# Editing a minibinder against bacterial arsenate reductase

The target was a bacterial arsenate reductase, an enzyme that reduces arsenate to arsenite. The binding site covered a group of arginine-bearing loops and the exposed face of an adjoining helix.

Target sequence: MSDIILYHYSRCSKSRAALALLEERGINATVVHYVDTPLNAQQLSALLSKLNLTARQLMRSGESAYSEMGLDNPDLSEAQLIDAMVQAPILMQRPILEVGQRAAIGRPLDNLTELLA

Starting binder, 80 residues: NNVDFAEMDDFEMYQYLKKNGKKMTIEDILEIQRLAIERYGTYLENVARSKSSRLYDPDYVSFHAEFMAEIELQLKKALQ

A model of the two together, with the target as the first chain:
């Protein structure tokens, strides 16, 4: 069984739905409260690789931090965007389930079901 | 413009309400309230059904109380 990690934010209903799904299925995942204990740049880069996403695709463009930090600027590099999520972890999309070398964003929740299948 | 509150998570709705409450219609505030209550009910049901304590989250419980208080404040302002 590969390591299973849930990147979780308790104030997000979709993240709570993901945790409830794991509990219902008896899956004992490591739960990372990534807003309280932020990922570093290396961890974010590894996660993006597993998701097969760019940093910009992982970011929540509706967060106030996104506009306040000027992140809609298309000239920002991948490294600059990763650094922005290190500095403001609220920017990272949630929930994310990581299973071994694969990961998925739980929007919709069925993405996680498919990952666990 | 039409805002789809159902697509917001609870924290997003809370921040939206704090920032925009004076400009919101009563109907919009009631929609946020309906979603907040519904989602908290789902949380409580899941906690009650759980065989472990992993789902219990006192931070979310405290946040929900704060969110409901903000909703009440904005409704009072809108009704005056």
């Amino acid at each position: 069984m590969s390591d299973i990690i849930l990147y979780h934010y308790s104030r997000c209903s979709k993240s709570r739905a993901a945790l409830a799904l794991l509990e219902e299925r008896g899956i004992n995942a490591t739960v990372v409260h990534y807003v309280d204990t932020p990922l570093n740049a290396q961890q974010l880069s590894a996660l993006l690789s597993k998701l097969n996403l760019t940093a910009r695709q992982l970011m929540r463009s509706g967060e106030s931090a996104y506009s306040e930090m000027g992140l809609d600027n298309p000239d920002l590099s991948e490294a600059q965007l990763i650094d922005a999520m290190v500095q403001a972890p609220i920017l990272m999309q949630r929930p994310i389930l990581e299973v071994g070398q694969r990961a998925a964003i739980g929007r919709p929740l069925d993405n996680l079901t498919e990952l666990l299948a | 413009n039409n805002v789809d509150f159902a697509e917001m998570d609870d924290f997003e709705m809370y921040q939206y309400l704090k920032k925009n409450g004076k400009k919101m219609t009563i109907e919009d505030i009631l929609e946020i309230q309906r979603l907040a209550i519904e989602r908290y009910g789902t949380y409580l049901e899941n906690v009650a059904r759980s065989k472990s304590s992993r789902l219990y989250d006192p931070d979310y419980v405290s946040f929900h109380a704060e969110f409901m208080a903000e909703i009440e404040l904005q409704l009072k302002k809108a009704l005056q």

All structures and effects on binding described here came from prediction, not from laboratory measurement. Each design was made from the best one so far, the template, and compared with it.

At the outset, the beginning of the binder's first helix met target Arg11, Arg16 and Arg60. A binder loop lay against target Leu19 and Glu23, and the third helix covered target Ser10, Arg11 and Arg16.

## F63T

F63T left the binder's predicted hold on the target looser than the template's. Binder Phe63, in the third helix, had rested against target Arg11, whereas threonine found no lasting contact. Binder Asp9 also lost its salt bridges to target Arg60 and Arg107. A short, branched side chain probably could not replace the broad face that a ring offers an arginine.

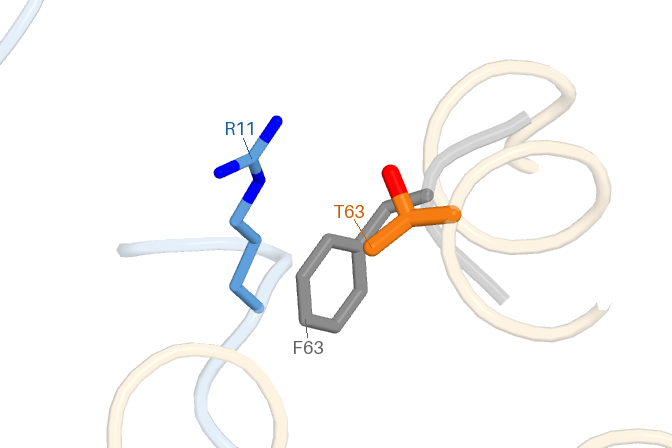
F63T beside target Arg11, with the old side chain in gray, the new one in orange and the target in blue. These views use one predicted model apiece and draw its polar contacts as dashes; only those that persist from model to model count as bonds in the text.

## F63Y

The binder bearing F63Y was predicted to engage the target about as tightly as the template. Tyrosine kept the packing against target Arg11, although binder Asp59 lost its hydrogen bond to target Ser10. The ring appeared to be the useful part, with no net gain from the hydroxyl, and phenylalanine stayed.

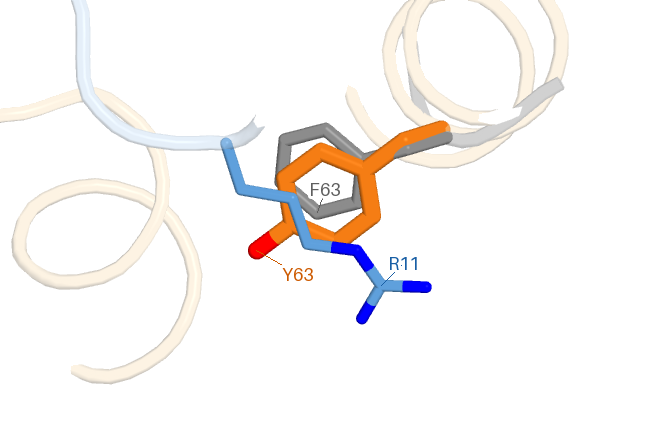
F63Y beside target Arg11.

## L55G

Predicted binding after L55G was far worse than the template's. Leu55, in the binder loop, had lain against target Leu19 and Glu23. The glycine design could not be placed reliably, so its contacts were unknown. Removing the side chain may have both emptied a hydrophobic contact and slackened the loop.

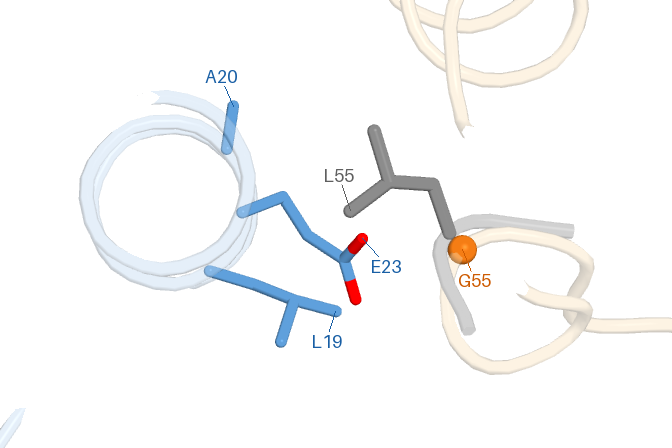
L55G with target Leu19, Ala20 and Glu23.

## D57L

D57L tightened the binder's modelled hold relative to the template. In the same loop, binder Asp57 had only grazed target His8 and Ser10, while leucine settled against target Ser10, Arg16 and Leu19. A nonpolar side chain probably suited the target's leucine and the aliphatic stem of its arginine, enough to outweigh the lost salt bridge between binder Asp59 and target Arg11. This design became the template.

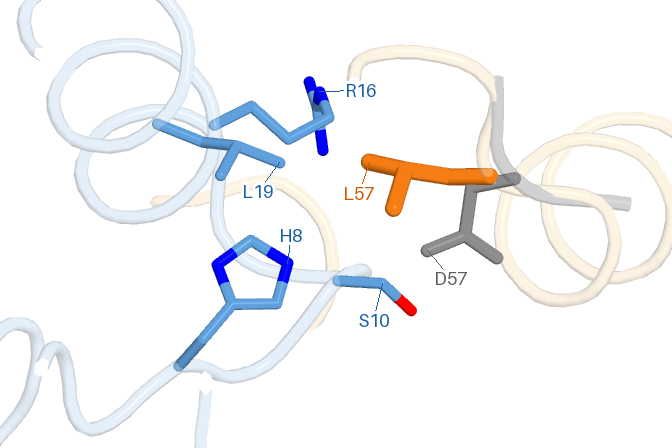
D57L with target His8, Ser10, Arg16 and Leu19.

## D10Q

With D10Q, the binder was predicted to engage the target far less tightly than the template. Binder Asp10, in the first helix, had formed a salt bridge with target Arg16 and a hydrogen bond to the backbone of target Ser13. Glutamine managed only hydrogen bonding to that arginine, which suggested that the negative charge mattered.

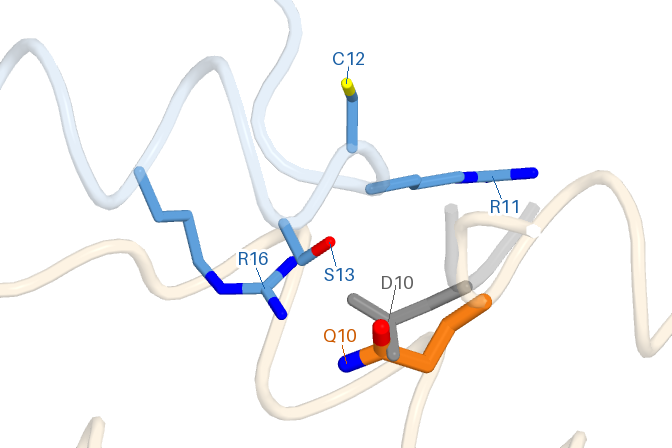
D10Q with target Arg11, Cys12, Ser13 and Arg16.

## F63V

Computed binding after F63V fell far below the template's. Where binder Phe63 had covered target Arg11, valine gave no trustworthy arrangement of the complex. Hydrophobicity alone seemed a poor substitute for an aromatic ring, though the contacts did not explain why the penalty was so large.

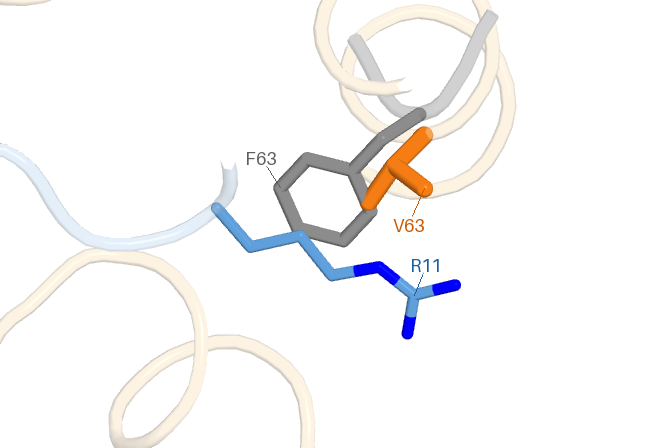
F63V beside target Arg11.

## F11D

F11D made the predicted hold tighter than the template's. Binder Phe11, in the first helix, had packed against target Tyr9, Arg11 and Ile90. Aspartate gave up the isoleucine but kept the other packing and the main-chain hydrogen bond to target Arg11, adding a salt bridge to that residue. The new charge pair apparently outweighed any repulsion from nearby target Glu63. F11D was carried forward with D57L.

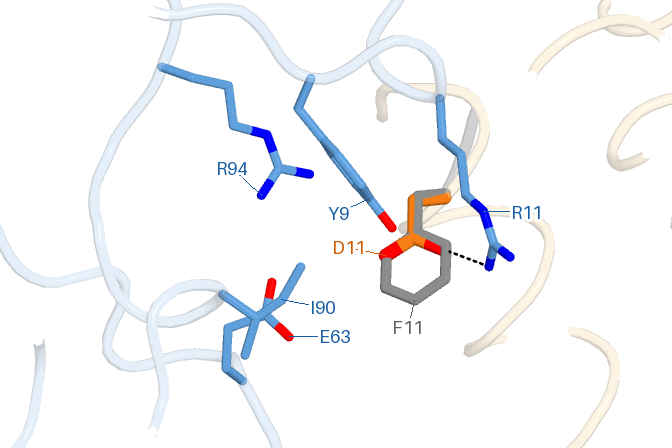
F11D with target Tyr9, Arg11, Glu63, Ile90 and Arg94.

## S52I

The design carrying S52I was expected to engage the target less tightly than the template. Ser52, in the binder loop, had hydrogen-bonded to target Glu23, which isoleucine merely brushed, and binder Leu57 slipped off target Leu19. The carboxylate probably needed a polar partner here.

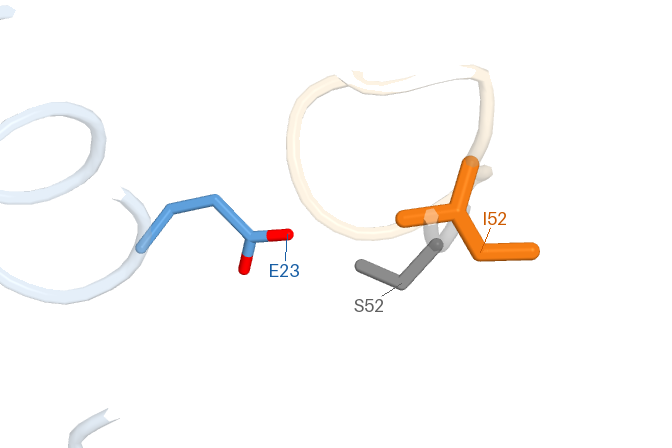
S52I beside target Glu23.

## D11T and Y60H

After D11T and Y60H together, modelled binding was far worse than the template's. Binder Thr11 hydrogen-bonded to target Arg94 but lost the salt bridge and main-chain bond to target Arg11. In the third helix, binder His60 preserved tyrosine's packing against target Ser10 and Arg16 and its hydrogen bond to the latter. The contacts cast more suspicion on D11T, but neither edit was tested alone.

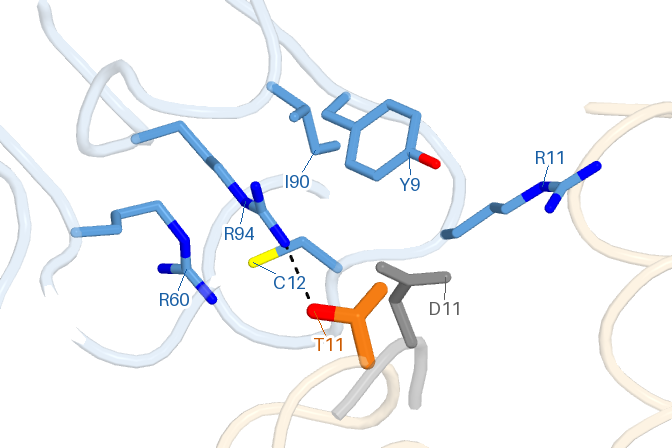
D11T with target Tyr9, Arg11, Cys12, Arg60, Ile90 and Arg94.

## D10E

D10E left the computed hold much as it was in the template. Like aspartate, binder Glu10 formed a salt bridge with target Arg16 and a main-chain bond to target Arg11. It also packed against target Ser13 and bonded to its backbone, without evident benefit. Charge seemed to count for more than length, and aspartate stayed.

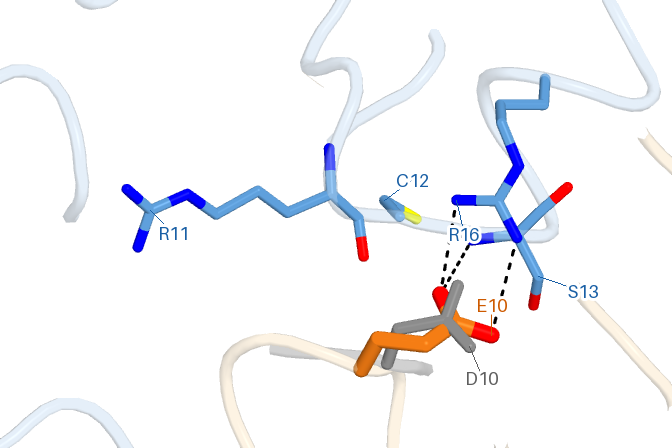
D10E with target Arg11, Cys12, Ser13 and Arg16.

## L55F

The binder bearing L55F was predicted to engage the target less tightly than the template. Phenylalanine touched target Leu19, Ala20 and Glu23 just as leucine had, but its neighbours suffered. Binder Ser52 and Arg54 lost their respective hydrogen bonds to target Glu23 and Asn28, and binder Leu57 left target Leu19. Although binder Arg54 picked up the backbone of target Ala29, the larger ring probably disturbed the loop's fit.

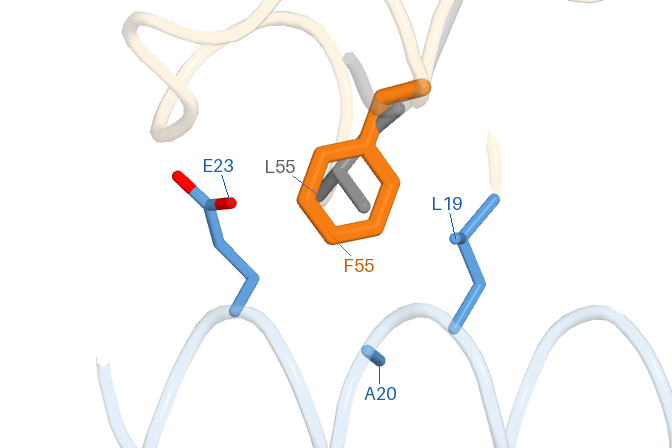
L55F with target Leu19, Ala20 and Glu23.

## E12P and L55K

Predicted binding after E12P and L55K was much poorer than the template's. Binder Glu12 had paired with target Arg60, and binder Leu55 had rested on the target helix, but the edited complex was too uncertain to interpret. Proline removed a charge and might have strained the first helix, while lysine brought charge to a largely nonpolar patch. Either could have been responsible.

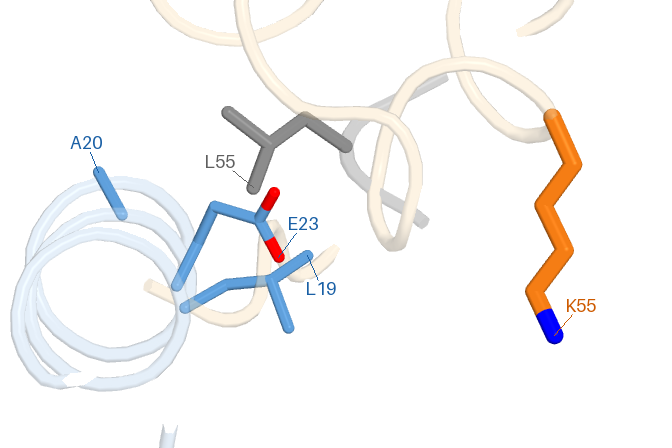
L55K laid onto the earlier design's pose, with target Leu19, Ala20 and Glu23.

## Y60R

Y60R left the modelled hold far looser than the template's. Binder Tyr60 had packed against target Ser10 and Arg16 and hydrogen-bonded to the latter. With arginine, no dependable binding geometry emerged. Exchanging a ring for a positive charge beside target Arg16 plausibly cost packing and introduced repulsion.

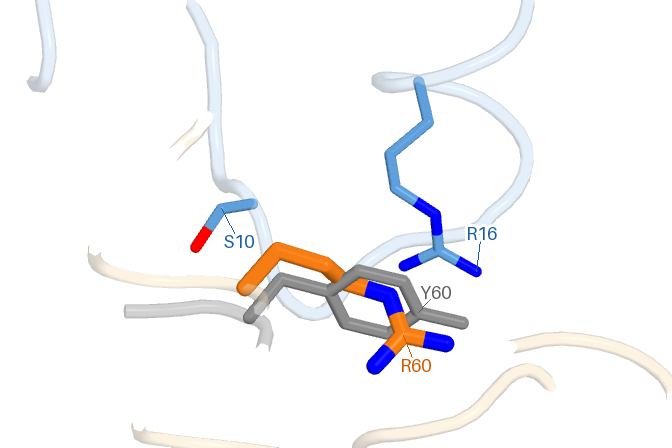
Y60R with target Ser10 and Arg16.

## E12D and R39Y

With E12D and R39Y, the binder was predicted to engage the target more tightly than the template. Binder Asp12 kept glutamate's salt bridge to target Arg60 and added target Arg94, despite lying near target Glu63. Binder Asp9, meanwhile, let go of target Arg60. In the second helix, binder Tyr39 packed against target Ser13, where arginine had only skimmed target Ser13 and Arg16. Better charge pairing and the removal of a cation near a basic surface may both have helped, but their shares could not be separated. Both edits entered the template.

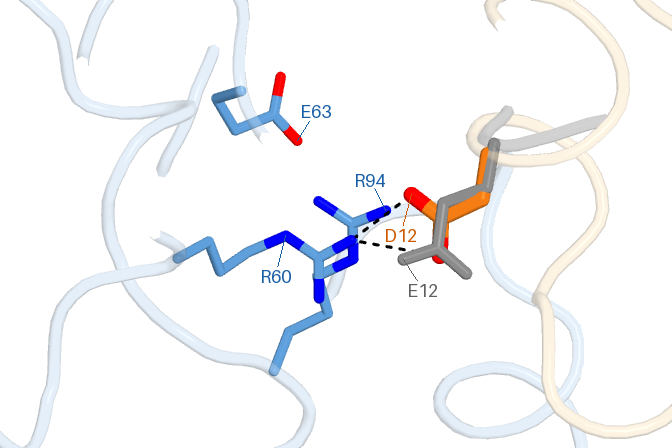
E12D with target Arg60, Glu63 and Arg94.

## E7Q and D10K

Computed binding after E7Q and D10K was far worse than the template's. Binder Gln7, in the loop before the first helix, lost glutamate's backbone hydrogen bond to target Lys14. Binder Lys10 gave up aspartate's contacts with target Ser13 and Arg16 and scarcely reached target Arg11. Given D10Q and D10E, charge reversal was the likelier cause, though E7Q may have contributed.

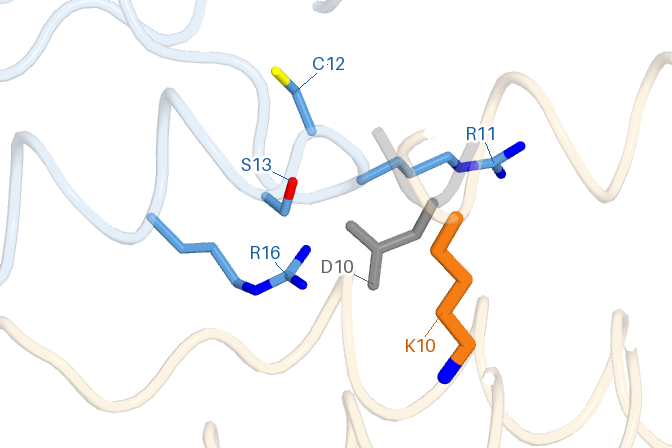
D10K with target Arg11, Cys12, Ser13 and Arg16.

## D59Y

D59Y greatly loosened the predicted hold relative to the template. Binder Asp59, in the third helix, had hydrogen-bonded to target Ser10 despite sitting near target Asp36. Tyrosine hardly met that serine. Contacts shifted elsewhere too, with binder Leu55 leaving target Leu19 and binder Tyr43 meeting target Arg16. The added bulk may have reseated the binder, outweighing any relief of repulsion.

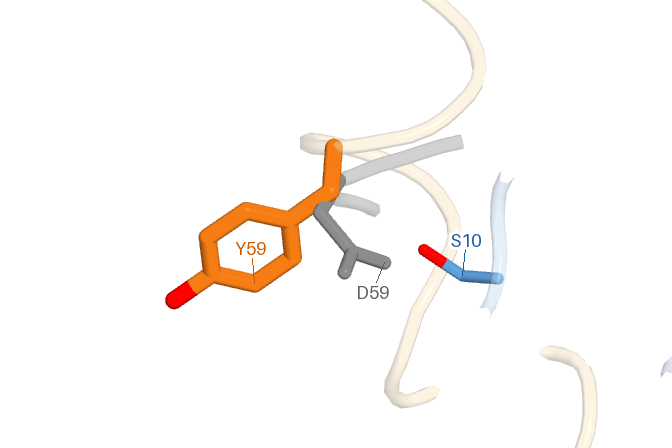
D59Y beside target Ser10.

## E7W and Y60N

The binder carrying E7W and Y60N was expected to engage the target less tightly than the template. Binder Trp7 traded the backbone bond to target Lys14 for packing and a backbone bond with target Arg107. Binder Asn60 made only glancing contact with target Ser10, Arg11 and Arg16. Losing tyrosine's packing and hydrogen bond was a plausible cause, but the edits were not tested separately.

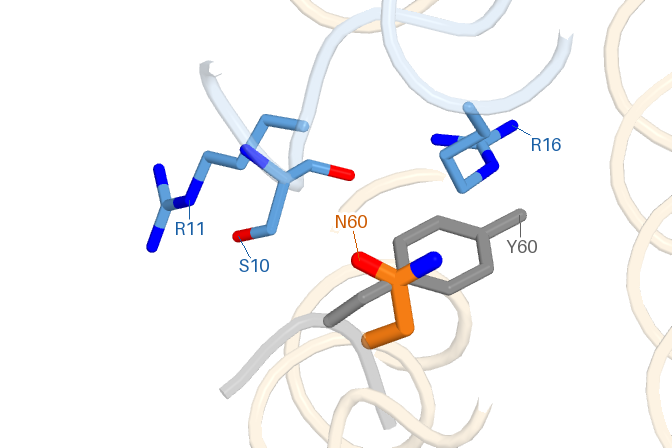
Y60N with target Ser10, Arg11 and Arg16.

## The design with F11D, E12D, R39Y and D57L

The best design overall carried these four edits and was predicted to bind far better than the starting binder, with a confidently modelled interface.

Final sequence: NNVDFAEMDDDDMYQYLKKNGKKMTIEDILEIQRLAIEYYGTYLENVARSKSSRLYLPDYVSFHAEFMAEIELQLKKALQ

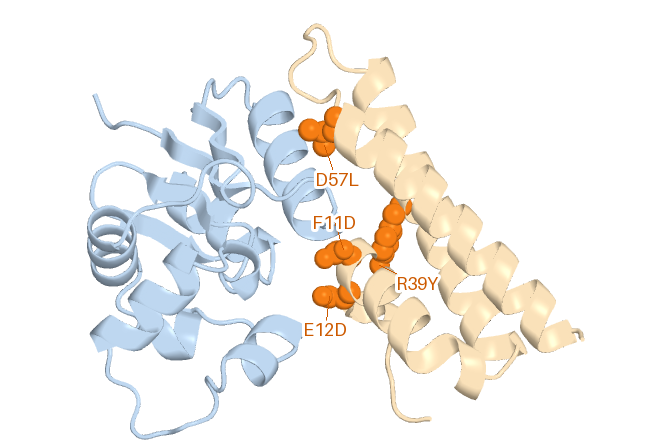
The whole final complex, with the target in pale blue, the binder in pale orange and the side chains changed by F11D, E12D, R39Y and D57L as orange spheres.

The predictions favored an acidic stretch at binder positions 9 to 12, facing target Arg11, Arg16, Arg60, Arg94 and Arg107, with either acid serving at binder position 10. In the binder loop, they favored leucines at 55 and 57 around target Leu19, and serine at 52 for target Glu23. In the binder's third helix, they preferred aspartate at 59, tyrosine at 60 and an aromatic ring at 63. Binder Asp12 and Tyr39 were supported only as a pair.

The binder changes to avoid, on these predictions, were removing the negative charge at 10, placing a positive charge at 60, shrinking the ring at 63 to a small branched side chain, using glycine or phenylalanine at 55, and replacing the small hydrogen-bonding residues at 52 and 59 with bulkier, less polar ones.